Target, phosphocarrier protein from Thermodesulfobacteriota (possibly one domain of it): MGLTALTDQVTEIEQEFVVPNKLGFHARVAAQIVKTASRFRSDVRLIKDETSVNGKSILDVLSLECPQGTTVKVITRGDDAEDALKAVAELFQSKFGES
Starting binder, an antibody Fv given as heavy chain and light chain: VH: EVQLQQSGPELVKPGASVKMSCKASGYTFTYNSMHWVKQKPGQGLEWIGYIITNNGNAKYNEKFKGKATLTSDKSSSTAYMELSSLTSEDSAVYYCARGTTMDYWGQGTLVTVSA VL: DIVMTQSPATLSVTPGDRVSLSCRASQSIEEFLHWYRQKSHESPRLLIKYATTRFSGIPSRFSGSGSGSDFTLSINSVEPEDVGVYYCQNSLGNSYTFGSGTKLEIK

Predicted starting complex, target first:
């Protein structure tokens, strides 16, 4: 079995995504991010440039102001960090259900 | 166990370029950024930049834009840094370090720029 | 850019002493502050992440405190092996600034 039980596999995971949808992080998208992130015990941080916000806070996510094409770093930390990161990544991959 | 194995020391002439490597093992390479840090002899640590290994996007300290170029290869779990237009000010040990907390460090690559 | 200011620059102590190393950020960095020790001729080693969380394998004599802009690394009983340079580092946002270091020496 390809063992994934490395000593630090559940500590911090970080990946970067480009905001794919035309309207960016407007209210509906922010709500999707928050709802998805809130399913997990891990902390979820969204980072744009020098600004870092709590991905489980609707007002924080809205304050990030991410139009289409913005690069966002996502950091998850906790015992379900991998699942949290994958769930958020799927939102970006599906363009938040928008064009 | 997480390990970062860096390429060996380099002795180079002014004006040349050098490309060094940092091979990662013991974790999923695309789950953490790779940072690079400069340390001149007897001096402190200076952050150069990072590369996001899932998409290859790099960010640089302004001081090192145009000096350093960061790349990575997912298939070999290896990060690279190229330093261009070398001068004596580039003589230093260069470290790779994993992720936002820099929790694991390579052993360092010594670059010596000498005429 | 966020500036990280460490003090003192050098600290000479006797084994068994309790010591505190200061790190101040030029603006709030919340808990995104990490501490490293670098022994002579070695790579830096992470001691404390996120201001207060001791990294795996780090002895319990090391502890971190603070949030916002003022942070402290404490060693409650210094041992001879603790000689080295201690660095703090900001990681808030996409900024990764190191402090200038505190050199710890044994008398």
């Amino acid at each position: 079995m390809g063992l994934t039980a490395l000593t630090d596999q559940v500590t911090e995971i970080e990946q970067e995504f480009v905001v794919p949808n035309k309207l960016g992080f407007h209210a509906r998208v922010a709500a999707q991010i928050v709802k998805t992130a809130s399913r997990f015990r891990s902390d979820v941080r969204l980072i744009k440039d020098e600004t870092s916000v709590n991905g489980k806070s609707i007002l924080d996510v809205l304050s990030l102001e991410c139009p289409q094409g913005t690069t966002v770093k996502v950091i998850t930390r906790g015992d379900d960090a991998e699942d949290a990161l994958k769930a958020v990544a799927e939102l970006f991959q599906s363009k938040f259900g928008e064009s | 166990e997480v390990q970062l194995q860096q390429s060996g020391p380099e002795l180079v002439k002014p004006g040349a370029s050098v490309k060094m490597s940092c091979k990662a093992s013991g974790y999923t390479f695309t789950y953490n950024s790779m940072h690079w840090v400069k340390q001149k002899p007897g001096q402190g640590l200076e952050w150069i930049g990072y590369i996001i290994t899932n998409n290859g996007n790099a960010k640089y300290n302004e001081k090192f834009k145009g000096k350093a170029t960061l790349t990575s290869d997912k298939s070999s779990s290896t990060a690279y840094m190229e330093l261009s237009s070398l001068t004596s000010e580039d003589s230093a040990v260069y470290y790779c370090a994993r992720g936002t907390t820099m929790d694991y460090w390579g052993q360092g690559t010594l670059v010596t720029v000498s005429a | 850019d966020i500036v990280m200011t460490q003090s003192p620059a050098t600290l000479s102590v006797t084994p068994g002493d309790r010591v505190s190393l200061s790190c101040r950020a030029s603006q709030s960095i919340e808990e995104f502050l990490h501490w490293y020790r670098q022994k002579s001729h070695e790579s830096p080693r992470l001691l404390i992440k996120y201001a207060t969380t001791r990294f795996s394998g780090i002895p319990s004599r090391f502890s971190g405190s603070g949030s916002g802009s003022d942070f402290t690394l404490s060693i409650n009983s210094v041992e001879p092996e603790d000689v080295g340079v201690y660095y703090c580092q900001n990681s808030l946002g996409n900024s990764y600034t190191f402090g200038s270091g505190t050199k710890l020496e044994i008398k």

Residues were numbered sequentially along each chain, not by an antibody numbering scheme. All structures and binding outcomes described here were computed, and none was measured.

The starting model placed the antibody against an exposed, highly charged face of the target. Its centre was the strand segment I13, E14, Q15 and E16, flanked by E12, the basic residues R45, K73 and R77, the loop residue D49, and the helix residue E82. The heavy chain covered the acidic strand, largely with polar side chains: S33 hydrogen-bonded to E14, N54 to the backbone of E16, and N55 and N57 to the side chain of E16. Y31 lay against I13 and E82, and I52 against Q15, E16 and K73. The light chain faced the basic residues, pairing E30 with R45 and E31 with R77, while its K49 paired with E12. Mutations were tried singly, each on the parent sequence, meaning the best design so far, and a mutation was carried forward only when it was predicted to improve binding.

The first design carried light-chain Y96E, in CDR-L3. With this mutation applied, binding to the target was presumably reduced relative to the parent sequence, which was therefore kept. Y96 had hydrogen-bonded to target K73, whereas E96 made no lasting contact with the target. Opposite charges might have been expected to attract, but the smaller, ringless glutamate probably did not fill the place of tyrosine. The whole pose also shifted, and heavy-chain I52 lost its contacts with Q15 and K73, so the loss cannot be assigned to position 96 alone.

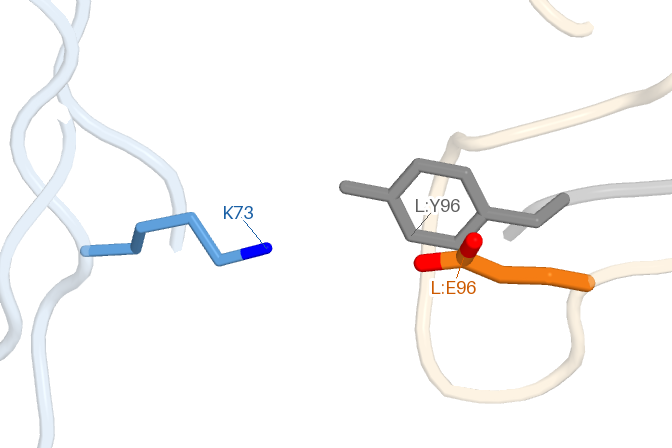
Light-chain Y96E, with the old side chain in gray, the new one in orange and target K73 in blue. Throughout, dashed lines are the polar contacts of just the one model drawn; the text follows the consensus of the predictions, so the two can differ.

The second design carried light-chain Y50D, in CDR-L2. Following this mutation, the binder was predicted to bind the target more weakly than the parent sequence, which again stood. Y50 had rested against target E12 and R77. D50 formed a salt bridge with R77 but lost the contact with E12, an acidic residue that would be expected to repel it. The new charge pair apparently did not make up for the broad aromatic surface that was removed.

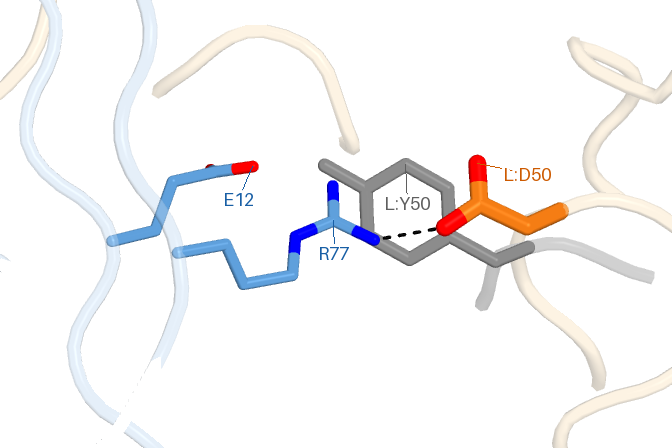
Light-chain Y50D beside target E12 and R77.

The third design carried heavy-chain Y27R, in CDR-H1. The model suggested that this mutation left affinity for the target far lower than before, and it was not carried forward. Y27 had made no steady contact with the target, and with R27 the complex was no longer placed reliably. The contacts therefore do not explain the size of the loss.

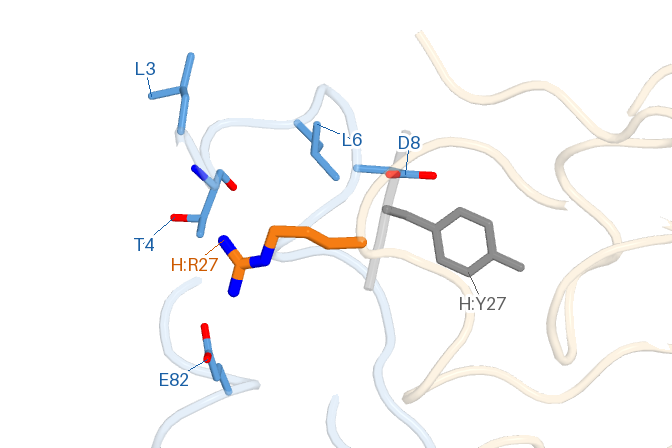
Heavy-chain Y27R laid onto the parent pose, near target L3, T4, L6, D8 and E82.

The fourth design carried heavy-chain Y50F, in CDR-H2. It was predicted to fall far below the parent sequence in binding the target, and the parent was retained. The mutation removed only a hydroxyl group, from a side chain that had touched target K73 slightly at most, yet the model lost confidence in how the two proteins fitted together. That hydroxyl may have mattered within the antibody, but the contacts do not show it.

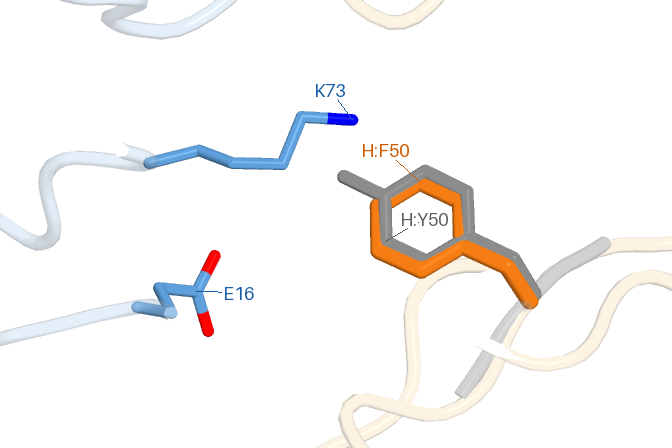
Heavy-chain Y50F laid onto the parent pose, near target E16 and K73.

The fifth design carried heavy-chain S33G, in CDR-H1. Relative to the parent sequence, this mutation was predicted to make the interaction with the target weaker, and it was dropped. The side chain of S33 had hydrogen-bonded to target E14 and lain against it. Glycine has no side chain to do either, and only a hydrogen bond from its backbone to E14 remained. Heavy-chain T100 gained a hydrogen bond to E14, but the salt bridge between light-chain K49 and target E12 disappeared. Losing the serine hydroxyl beside an acidic residue is a plausible part of the cost.

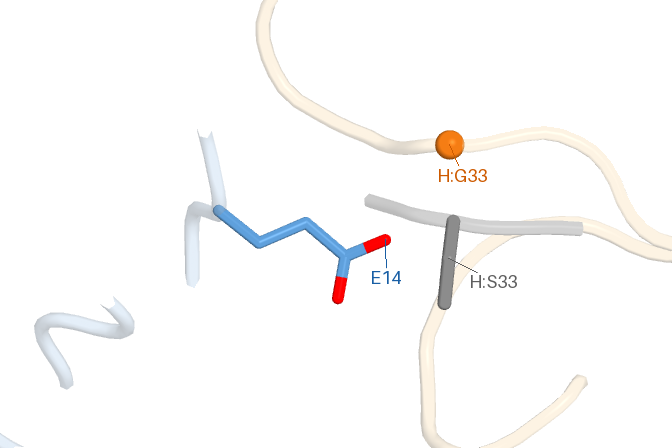
Heavy-chain S33G beside target E14.

The sixth design returned to CDR-H1 with heavy-chain Y27V. Its effect on binding to the target was evaluated, and the predicted call was strongly unfavorable, so the parent sequence was unchanged. As with Y27R, a residue without steady target contact was replaced and no dependable pose resulted. A charged and a small hydrophobic replacement thus failed alike in the model, which hints that the tyrosine supports the antibody itself, although the contacts cannot confirm this.

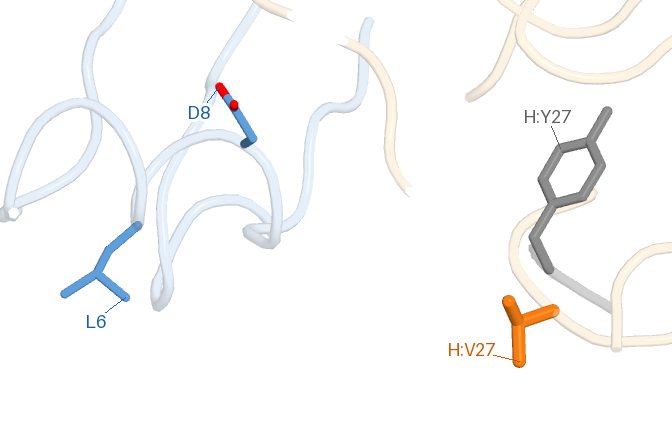
Heavy-chain Y27V near target L6 and D8.

The seventh design carried light-chain Y50T, in CDR-L2. With this mutation applied, binding to the target was presumably much reduced, and the parent sequence was kept. T50 made no steady contact, so the packing of Y50 against target E12 and R77 was lost entirely. The salt bridge between light-chain E30 and target R45 went as well. Together with Y50D, this result suggests that the large aromatic side chain was useful here, since neither smaller residue replaced it.

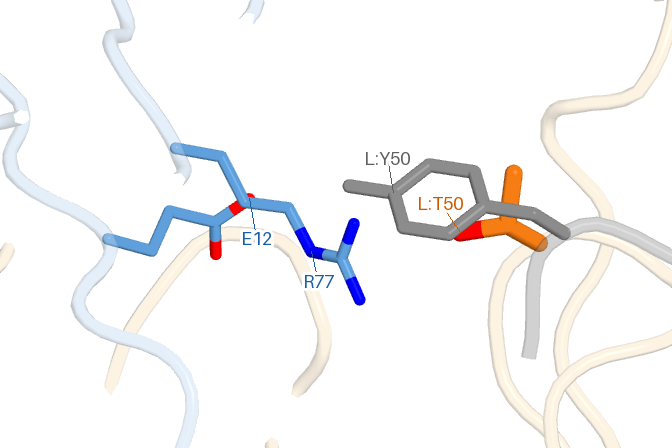
Light-chain Y50T beside target E12 and R77.

The eighth design carried heavy-chain N54L, in CDR-H2. Following this mutation, the binder was predicted to bind the target far more weakly than the parent sequence, which remained in place. The side chain of N54 had lain against target Q15 and hydrogen-bonded to the backbone of E16. Leucine is of similar size but cannot form hydrogen bonds through its side chain, and the complex with L54 could not be placed with confidence. Loss of the polar amide is the likeliest reason.

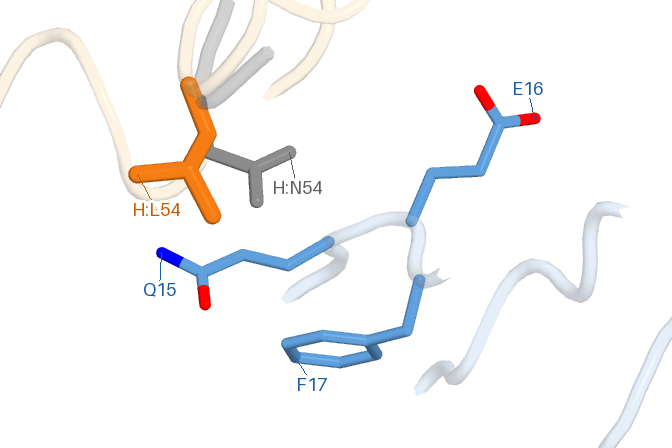
Heavy-chain N54L laid onto the parent pose, near target Q15, E16 and F17.

The ninth design carried heavy-chain N32H, in CDR-H1. The model suggested that this mutation left affinity for the target higher than before, and H32 was carried forward into the parent sequence. The hydrogen bond from the side chain to the backbone of target E12 was kept, while heavy-chain I52 lost its contact with Q15. These contacts do not account for the gain. Histidine does bring a larger, aromatic ring that can still hydrogen-bond, which at least is compatible with the site.

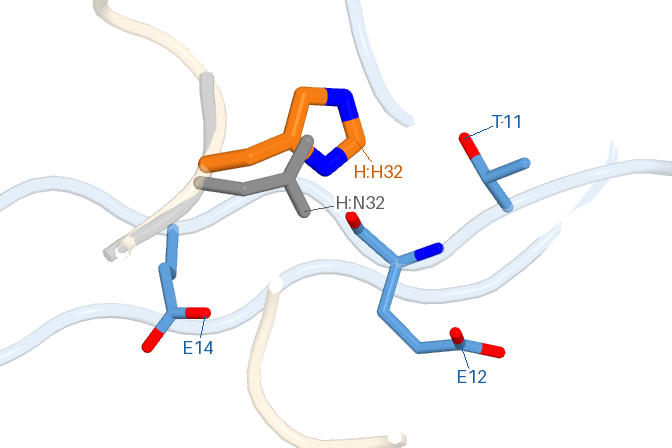
Heavy-chain N32H beside target T11, E12 and E14.

The tenth design added light-chain G93E, in CDR-L3, to the new parent sequence. It was predicted to underperform that parent in binding the target, and the mutation was not kept. G93 had only grazed the target, whereas E93 lay against E50 and T51. Placing one acidic side chain against another was probably unfavorable. Heavy-chain H32 also exchanged its hydrogen bond to the backbone of E12 for packing against I13, and light-chain Y50 lost its contact with E12.

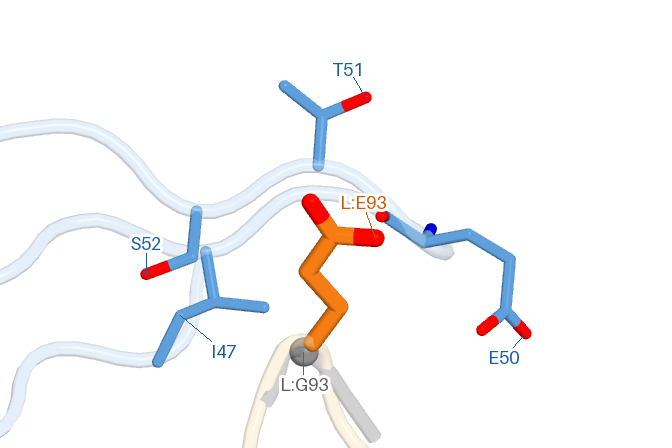
Light-chain G93E beside target I47, E50, T51 and S52.

The eleventh design carried heavy-chain I52M, in CDR-H2. Relative to the parent sequence, this mutation was predicted to make the interaction with the target stronger, and M52 joined H32 in the parent. I52 had packed against target E16 and K73, and M52 reached E14 and Q15 as well. The longer, more flexible methionine side chain probably covered more of the strand. Heavy-chain N55 also gained a hydrogen bond to the backbone of E16.

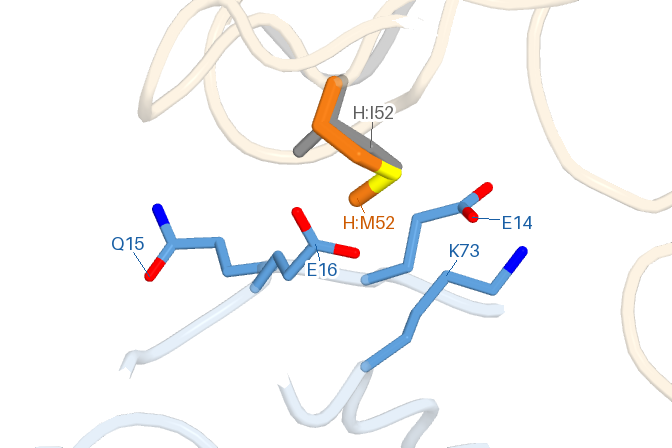
Heavy-chain I52M beside target E14, Q15, E16 and K73.

The twelfth design carried heavy-chain N55T, in CDR-H2. Its effect on binding to the target was evaluated, and the predicted call was neutral, so N55 was retained. N55 had hydrogen-bonded to both the side chain and the backbone of target E16. T55 kept the side-chain hydrogen bond, lost the one to the backbone, and packed against E16 instead. A small polar residue of either kind seemingly satisfied this position.

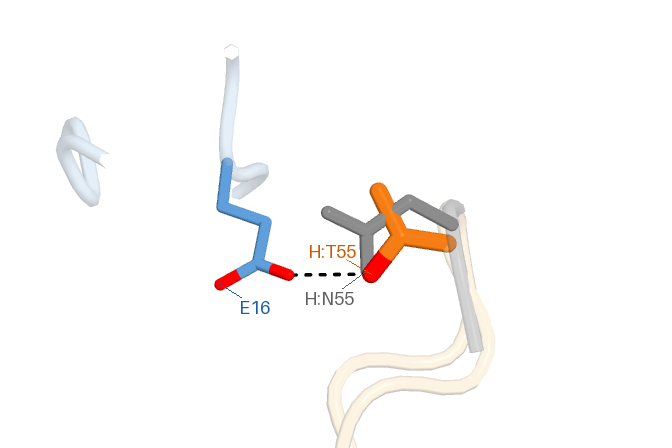
Heavy-chain N55T beside target E16.

The thirteenth design placed a different residue at the same position, heavy-chain N55K. With this mutation applied, binding to the target was presumably reduced, and the parent sequence stood. Lysine might have been expected to pair with target E16, but K55 made only marginal contact with E16 and V18, and both hydrogen bonds of N55 were lost. Neighbouring contacts went too, including the hydrogen bond from heavy-chain N54 to the backbone of E16. The long side chain was probably a poor fit.

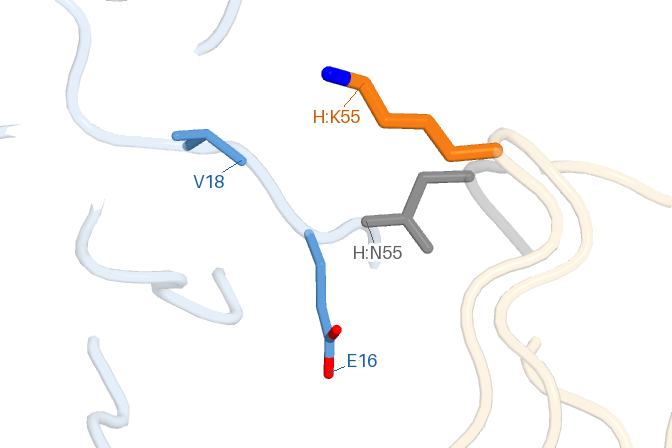
Heavy-chain N55K beside target E16 and V18.

The fourteenth design carried light-chain G93Y, in CDR-L3. Following this mutation, the binder was predicted to bind the target about as strongly as the parent sequence, and G93 was kept. Despite its size, Y93 did little more than brush against target E50. Light-chain N94 gained packing against I47, while heavy-chain H32 lost its hydrogen bond to the backbone of E12. Unlike glutamate, tyrosine brought no negative charge towards E50, which may be why it was tolerated.

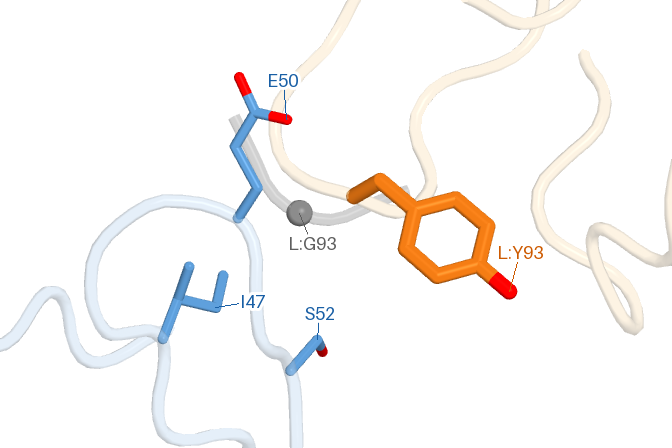
Light-chain G93Y beside target I47, E50 and S52.

The fifteenth design carried heavy-chain Y31F, in CDR-H1. The model suggested that this mutation left affinity for the target about where it was, and Y31 was retained. F31 kept the packing against target I13, Q15, E82 and L85, together with the backbone hydrogen bond to E14, and lost only the hydrogen bond from the tyrosine hydroxyl to E82. The aromatic ring therefore appeared to matter more than the hydroxyl.

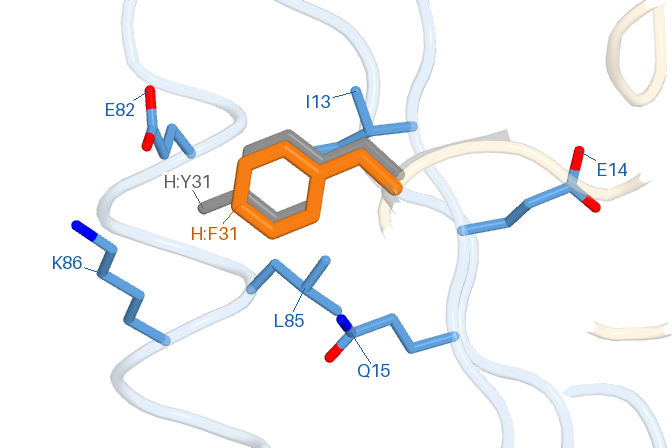
Heavy-chain Y31F beside target I13, E14, Q15, E82, L85 and K86.

The best design overall was the starting antibody with heavy-chain N32H + I52M, and it was predicted to bind the target far more strongly than the starting design did.

Final binder, heavy chain and light chain: VH: EVQLQQSGPELVKPGASVKMSCKASGYTFTYHSMHWVKQKPGQGLEWIGYIMTNNGNAKYNEKFKGKATLTSDKSSSTAYMELSSLTSEDSAVYYCARGTTMDYWGQGTLVTVSA VL: DIVMTQSPATLSVTPGDRVSLSCRASQSIEEFLHWYRQKSHESPRLLIKYATTRFSGIPSRFSGSGSGSDFTLSINSVEPEDVGVYYCQNSLGNSYTFGSGTKLEIK

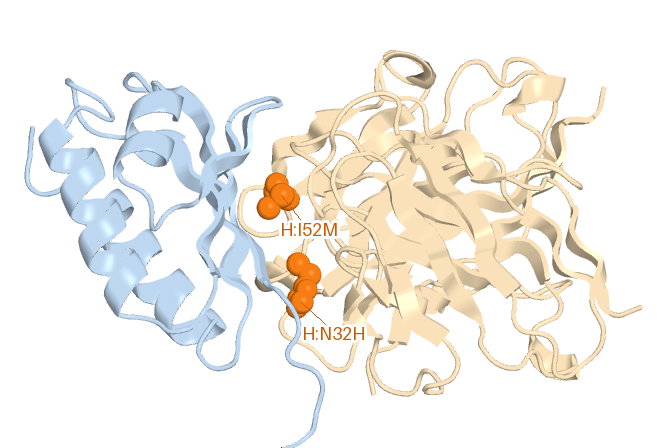
The whole final complex, with the target in pale blue, the binder in pale orange and the side chains that differ from the start as orange spheres.

Taken together, the predictions favored a binder that met the target's acidic strand with compact polar side chains and reserved larger ones for a few places. On the heavy chain, position 33 favored serine over glycine beside E14, position 54 favored asparagine over leucine, and position 55 accepted asparagine or threonine but not lysine beside E16. Position 52 favored a long, flexible hydrophobic residue lying along E14 to K73, and position 31 an aromatic ring against I13 and L85, with or without its hydroxyl. Histidine was favored at position 32, for reasons the contacts left open. Tyrosines 27 and 50 were best left alone, although they barely met the target.

On the light chain, tyrosine was favored at position 50, against E12 and R77, and at position 96, near K73, although the shifted pose leaves the latter lesson less certain. The modelled pairings of E30 with R45 and K49 with E12 suited the local charges, but neither residue was itself tested. New acidic residues were disfavored at all three light-chain positions where they were tried, 50, 93 and 96, even with basic target residues nearby. An opposite charge close at hand was thus not enough: the predictions favored side chains that also fitted the surface and preserved the contacts around them.